The target is a bulb-type lectin domain-containing protein from Otomorpha, possibly a single domain of it: MRRNFLSMDEKLRKGDFLLSNNGEYKAVFQEDGNIVVYGWKPVWRSNTAGQTNASVLIMQGDCNCVMYTHGRALWHTNTHNPNVKDCRLTLRNDGRLVVENDGAVVWSSTN

The starting binder is a nanobody (VHH) of 122 residues: QVQLQESGGGSVQAGGSLKLSCAASGRTISTYSLGWFRQAPGQDREFVATINIKGKTDYADSVKGRFTISRDNAKNTGYLQMNSLKPEDTAVYYCAARPPFSRSDGDPPAYWGQGTQVTVSS

Structure prediction before any mutation:
Amino acid sequence: MRRNFLSMDEKLRKGDFLLSNNGEYKAVFQEDGNIVVYGWKPVWRSNTAGQTNASVLIMQGDCNCVMYTHGRALWHTNTHNPNVKDCRLTLRNDGRLVVENDGAVVWSSTN
Amino acid sequence: QVQLQESGGGSVQAGGSLKLSCAASGRTISTYSLGWFRQAPGQDREFVATINIKGKTDYADSVKGRFTISRDNAKNTGYLQMNSLKPEDTAVYYCAARPPFSRSDGDPPAYWGQGTQVTVSS
């Protein structure tokens, strides 16, 4: 079963996705390097299309969510925090991607 | 394969009400989310309302409190009750149906109706 979140140190590879719990939204790490949240139409994008060398999106242990190519960061949420207890990247039932640090939203997708 | 046909459009004076229907055929829509969208001349199609398979609704801010989406799965039909209509609500209204996303890569596309004209005169 595909979850609506990534826990700390978990990753998405290209073609992987998160599925909101209500089934209304799907966040896809695409082969073209873009992250897209789909509802009735695309509702948000990371705007990393064309980064075909992108390999992995990681919800890191430092609470930064980062897209890498060959160890080089291409995109990130800029949510690094030295006092991390529990972080996750969550696709909510309203179609927002959020980074949560111990339950508090520290980053939210916007368009 | 799902086919959708809207009805109930027409002309009304500002402050009036209309109820749109979306009759589905081909398959039961009980496992589909339904949506209403609208398009005014020269503008992009915009979201109006949605109701999911569990009956949870969501509305565009511009219509909250005035419009109500509903469904009758036994009649395979969705509805949009439009109250307190304004000239800004003038548009072609489209019904859409989409199954919930699945774990598979091959999610089907949304199905769309042909549209029904709503005209609100001042």

The site comprises target strand residues F17, L19, K26, Y38 and K41, and loop residues R2, N22, G23, E24, Y25, G39 and W40. It offers aromatic surfaces, exposed backbone and charges of both signs.

All structures and outcomes here are model predictions, untested by experiment. Residues are numbered sequentially along each chain, not by an antibody scheme. Every replacement is made in the binder, and each step is compared with the working design, the best one so far.

## Step 1: G35N and S102K

The starting binder has no reliably modelled position on the target, so its contacts are unknown. What happens when G35N adds an amide in CDR1 and S102K a positive charge in CDR3?

The pair is inferior by the score and is dropped. Placement remains uncertain, so contacts offer no explanation.

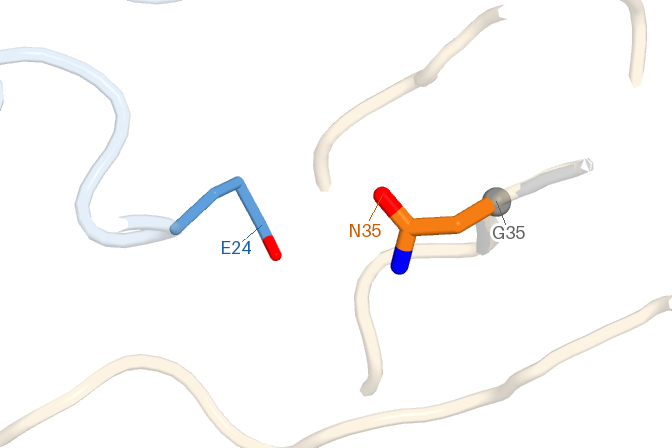
G35N near target E24, with the old binder laid onto the new pose; in close-ups the old side chain is gray, the new one orange and target residues blue. Only one of the repeated predictions is pictured each time, with dashes for its possible hydrogen bonds; the text goes by what most predictions agree on, which may be fewer bonds.

## Step 2: G35H and D107V

G35H puts a ring in CDR1, while D107V swaps a CDR3 acid for a nonpolar branch. Neither old residue has known partners. How does this pair fare?

The score again finds the variant inferior. It still lacks a dependable pose, and the two effects cannot be separated.

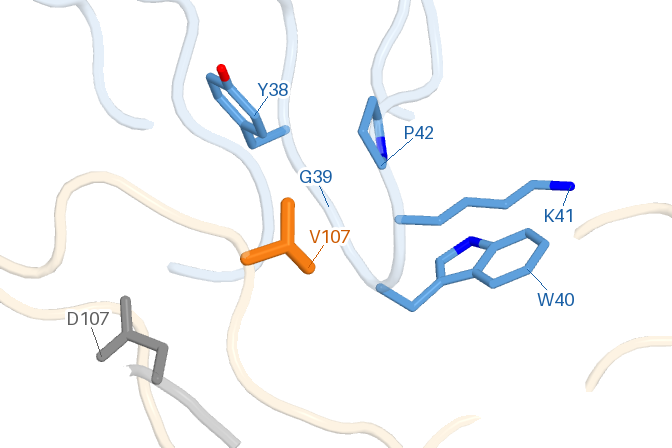
D107V near target Y38 through P42, with the old binder laid onto the new pose.

## Step 3: G35K

With the contacts of binder G35 still unknown, what does the long, positive side chain of G35K do alone?

This too is inferior by the score, with no trustworthy placement, so the starting sequence stays. Glycine may leave room that larger residues crowd, though no contacts confirm this.

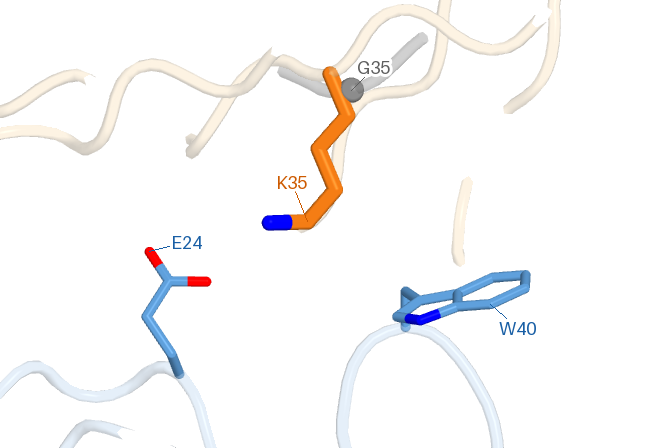
G35K with target E24 and W40.

## Step 4: D105N and G106P

In CDR3, D105N removes a charge and G106P stiffens the backbone, at positions with no established partners. What follows?

The variant is superior by the score and becomes the working design. A credible pose appears, with binder P106 resting against target F17 and hydrogen-bonding through its backbone to K26. Binder N105 makes no lasting contact. Proline may shape the loop for this surface, but the lost charge could matter too.

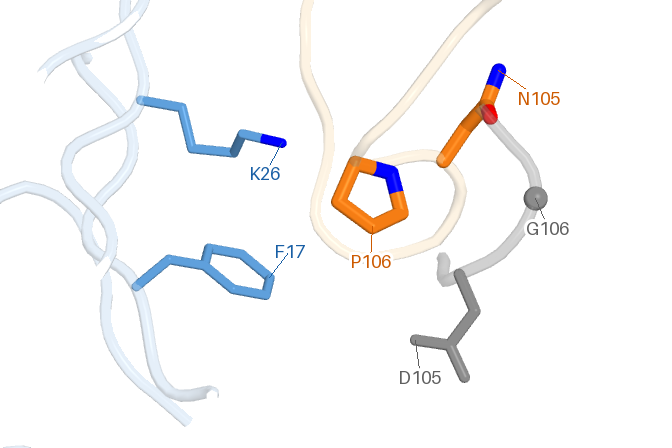
G106P and D105N with target F17 and K26, the old binder laid onto the new pose.

## Step 5: S33L

Binder S33 in CDR1 hydrogen-bonds to target E24 and W40 and lies against W40. What comes of trading its hydroxyl for a nonpolar side chain with S33L?

The modelled interface improves, and L33 is kept. Leucine nestles against both target residues, and its compact branched shape probably suits the tryptophan ring. Binder N52 gains a hydrogen bond to target E24, F101 reaches target L19, and R103 shifts from target M1 to R2. Binder R98 loses its salt bridge to E24, and P106 leaves F17.

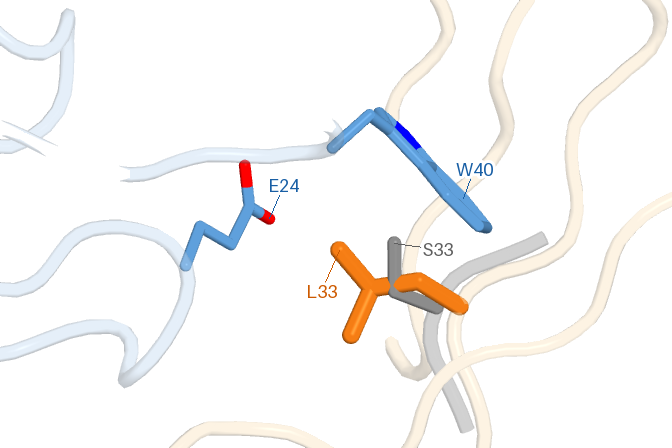
S33L with target E24 and W40.

## Step 6: L33M and F101Q

Binder L33 touches target E24 and W40. F101 in CDR3 covers target L19, G23 through K26, Y38 and G39, with a backbone hydrogen bond to G23. What do flexible L33M and polar F101Q do together?

The modelled interface deteriorates sharply, and the binder can no longer be placed reliably. Losing the broad aromatic contact is a plausible cause, although methionine may contribute.

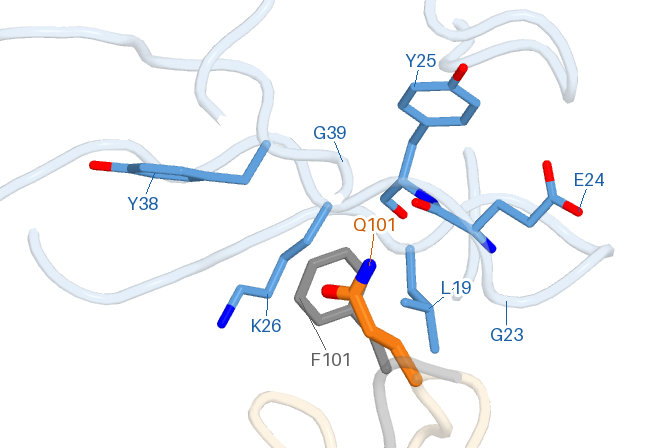
F101Q with target L19, G23 through K26, Y38 and G39.

## Step 7: D107E

Binder D107 in CDR3 sits against target K26 and forms a salt bridge with it. How does lengthening the acid with D107E turn out?

It is superior by the score and is carried forward. E107 only grazes K26, but binder P106 recovers its contact with target F17 and its backbone hydrogen bond to K26. Binder F101 leaves target L19, and R103 leaves R2. Seating the loop well may be worth more than the salt bridge.

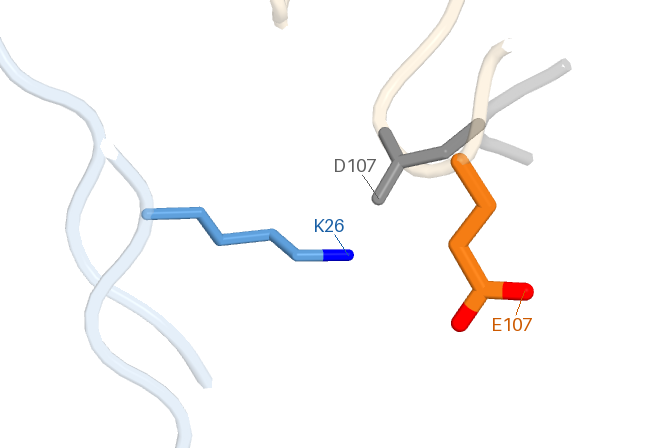
D107E with target K26.

## Step 8: A97T

Binder A97, at the base of CDR3, just brushes target W40. What is the effect of the larger, branched A97T?

The modelled interface deteriorates, so alanine stays. Threonine reaches W40 no better, while binder N52 adds contact with target E24. These contacts do not explain the decline; branching might disturb the loop's base.

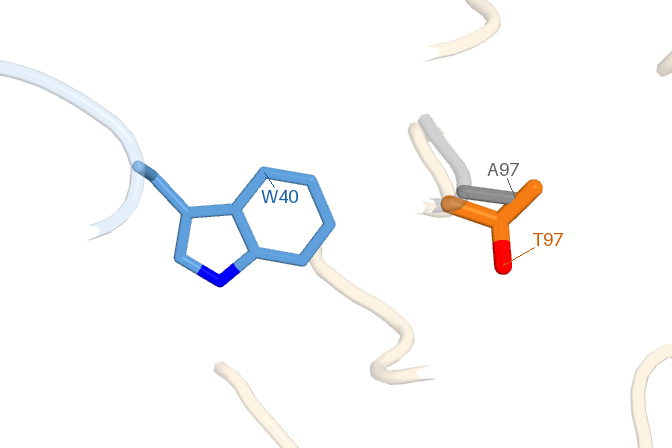
A97T with target W40.

## Step 9: T50V

Binder T50 in CDR2 hydrogen-bonds to target W40. T50V keeps the shape but exchanges the hydroxyl for a methyl. What results?

The variant is far inferior by the score and is discarded. Valine touches W40 but cannot hydrogen-bond to it. Because the two side chains are so similar in size, the lost bond is the likely cause.

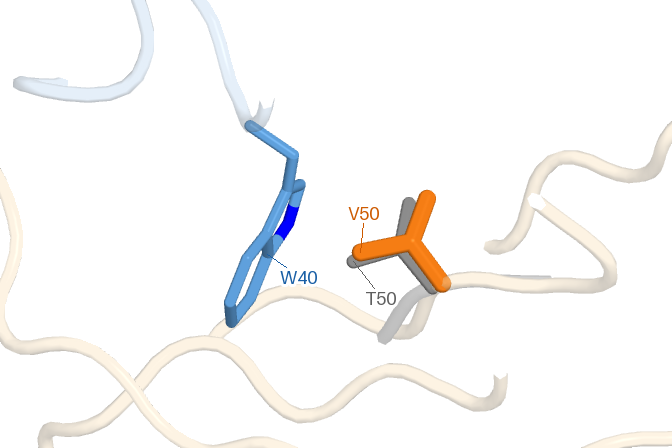
T50V with target W40.

## Step 10: R98S

Binder R98 in CDR3 lies along target W40 and hydrogen-bonds to the backbone of E24. How does the design respond to the much shorter R98S?

The modelled interface deteriorates severely, leaving no dependable pose, and R98 is retained. Arginine probably supplies both a surface for the ring and a far-reaching hydrogen-bond donor, a combination serine cannot offer.

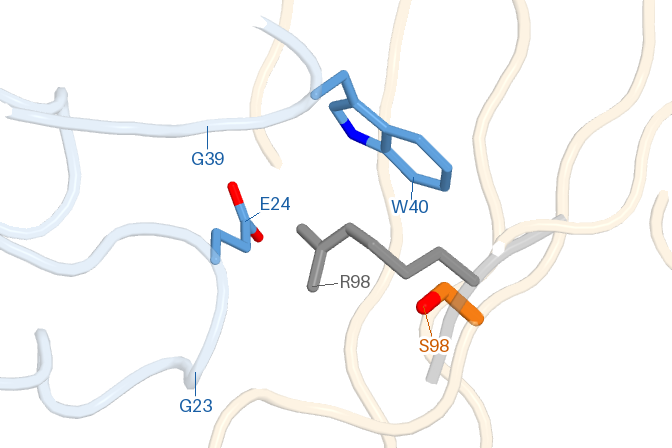
R98S with target G23, E24, G39 and W40.

## Step 11: R103E

Binder R103 in CDR3 touches target M1 and hydrogen-bonds to the backbone of R2. What does reversing its charge with R103E do?

By the score the two are about level, and the working design keeps arginine. Glutamate also touches M1 and hydrogen-bonds to the backbone of both M1 and R2. The target's N-terminus seems to accommodate either charge.

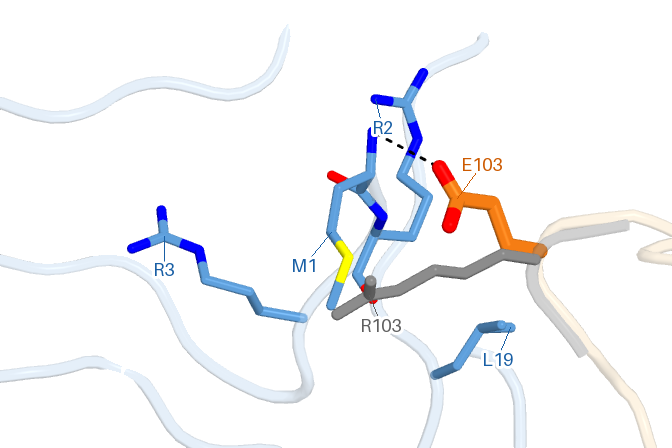
R103E with target M1, R2, R3 and L19.

## Step 12: F101M

Binder F101 now contacts target G23 through K26 and Y38, and its backbone bonds to that of G23. F101M stays nonpolar but has no ring. How does it compare?

It is far inferior by the score and is set aside. Methionine keeps the backbone bond and most neighbours and adds target L19, but loses Y38. A new salt bridge from binder E107 to target K26 does not compensate. This patch appears to want a flat aromatic ring, beyond mere hydrophobicity.

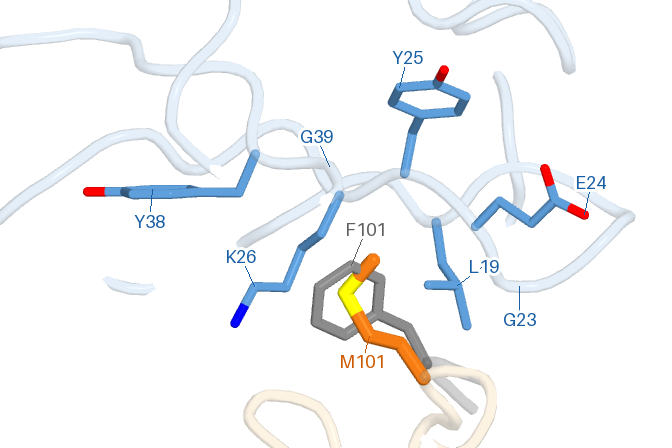
F101M with target L19, G23 through K26, Y38 and G39.

## Step 13: D58R and P100F

Binder D58 in CDR2 has no stable partner, and P100 in CDR3 rests on target G23. What happens with the charge reversal D58R and the bulkier P100F?

The modelled interface deteriorates, and neither is kept. R58 gains a salt bridge to target E24 and a hydrogen bond to Y25, while F100 only skims N22 and G23. However, the hydrogen bonds from binder T50 to W40 and N52 to E24 disappear, and binder R103 nears the like-charged target R2. These costs probably outweigh the gains.

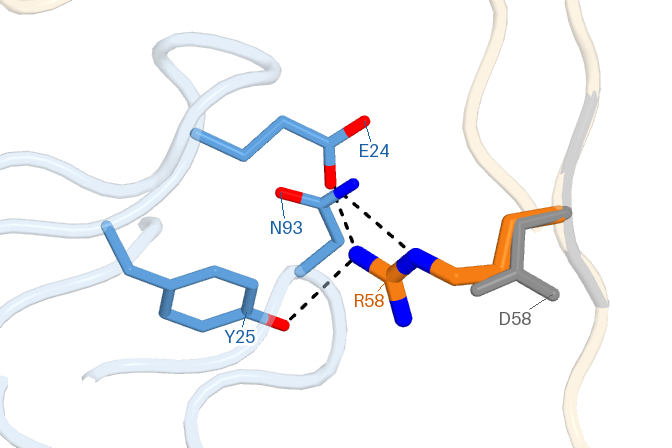
D58R with target E24, Y25 and N93, the old binder laid onto the new pose.

## Step 14: K56R and P99L

Neither binder K56 in CDR2 nor P99 in CDR3 consistently touches the target. What do K56R and P99L bring?

The pair is superior by the score, and both enter the working design. R56 forms a salt bridge with target E24, and binder R103 settles against target R2. L99 makes no persistent contact. Arginine's broad charged tip may engage E24 better than lysine does, but leucine could also help by reshaping the loop.

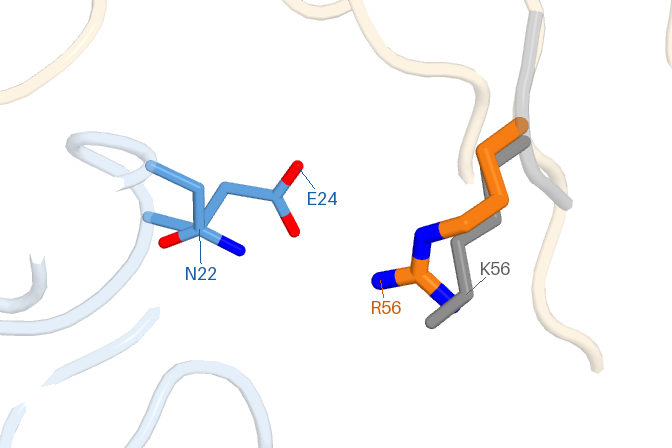
K56R with target N22 and E24.

## Step 15: L99N and N105L

Binder L99 and N105, both in CDR3, lack regular target partners. What comes of swapping them through L99N and N105L?

The modelled interface deteriorates greatly, and the swap is rejected. N99 grazes target K26, and L105 meets target E31. Binder F101 gains target L19 and E107 a salt bridge to K26, but P106 loses both F17 and its backbone bond to K26. Residues without direct contacts may still determine how the loop sits.

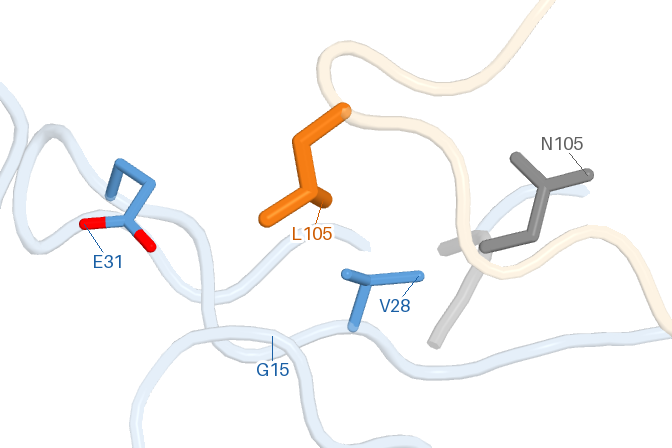
N105L with target G15, V28 and E31, the old binder laid onto the new pose.

## Step 16: T28S and P100F

Binder T28 in CDR1 has no lasting contact, while P100 sits on target G23. How does P100F fare alongside T28S?

The result is inferior by the score, so both are dropped. S28 remains unengaged, F100 still meets G23, and binder R98 gains a hydrogen bond to the backbone of target G39. The contacts reveal no clear fault. Proline's rigidity may matter, but P100F is never tested alone.

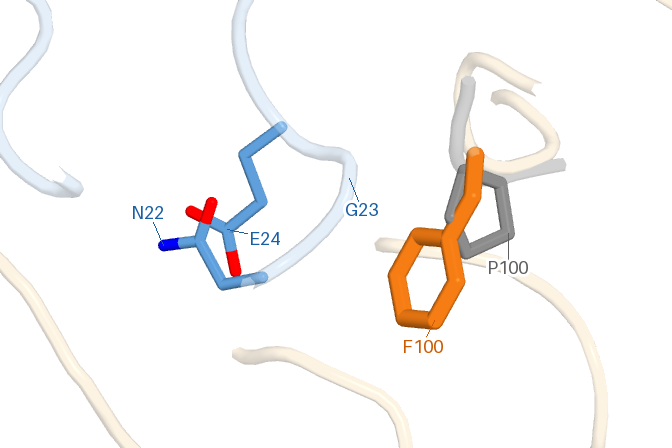
P100F with target N22, G23 and E24.

## Step 17: A96K

Binder A96, at the foot of CDR3, sits against target W40. What does the long, charged A96K do there?

The modelled interface deteriorates markedly, and alanine remains. Lysine touches W40 and hydrogen-bonds to its backbone; binder T50 also presses on W40, while R103 loses target R2. Despite the added bond, lysine's bulk and charge probably fit poorly beside the ring.

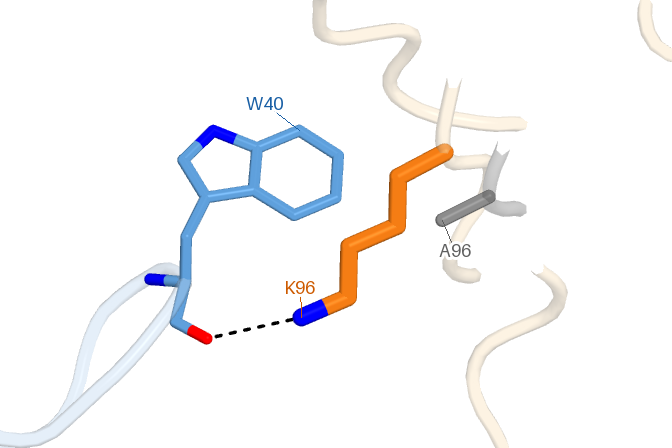
A96K with target W40.

## Step 18: L33Y

Binder L33 lies against target E24 and W40. What happens when L33Y places an aromatic ring there?

The variant is far inferior by the score, so leucine stays. Tyrosine touches the same two residues, while binder R103 loses target R2. The contacts explain little, but the larger, rigid ring may fit this space badly.

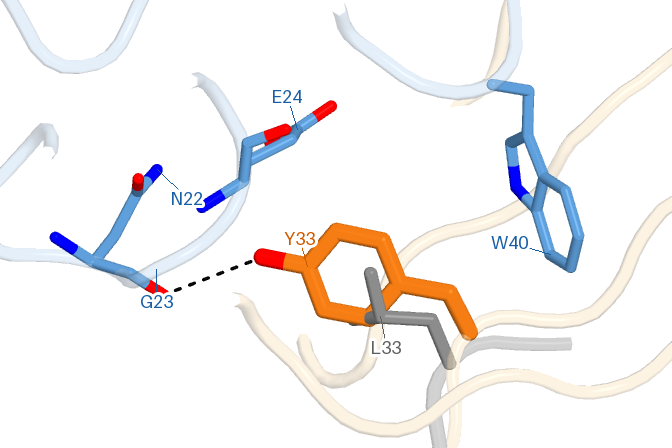
L33Y with target N22, G23, E24 and W40.

## The resulting design

The best design overall comes from step 14 and carries S33L, K56R, P99L, D105N, G106P and D107E. It is far superior to the start by the score, and its predicted interface is moderately confident.

Its sequence is: QVQLQESGGGSVQAGGSLKLSCAASGRTISTYLLGWFRQAPGQDREFVATINIKGRTDYADSVKGRFTISRDNAKNTGYLQMNSLKPEDTAVYYCAARLPFSRSNPEPPAYWGQGTQVTVSS

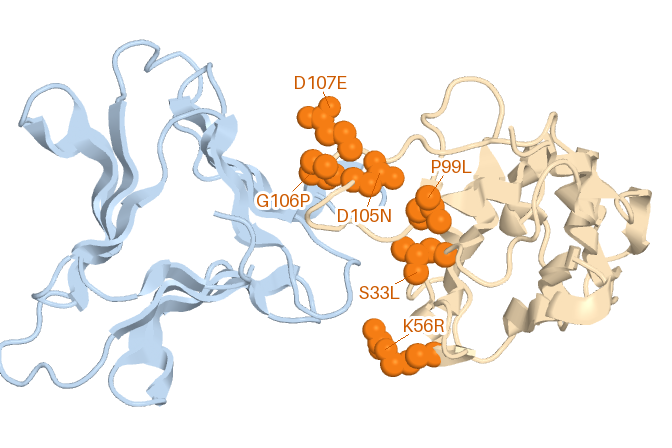
The whole final complex, with the target pale blue, the binder pale orange and side chains that differ from the start as orange spheres.

## What this target wants

Around target W40, the predictions favor a close-fitting mixture of binder residues: leucine at 33, a hydrogen-bonding threonine at 50, small alanine at 96 and long arginine at 98, with framework F37 also touching the ring. For target E24, they favor the hydrogen bond from binder N52 and the salt bridge from R56, although R56 is only tested with L99.

Along target G23 through K26 and Y38, they favor aromatic binder F101, with its backbone bonded to G23 and P100 beside it. Binder P106 rests on target F17 and bonds to K26, an arrangement that accompanies the preferred glutamate at 107. Binder position 103 tolerates either charge.

The predictions argue against enlarging binder A96 or A97, putting tyrosine at 33, shortening R98, or removing the hydroxyl of T50 or the ring of F101. They also disfavor new salt bridges that come at the expense of these established contacts.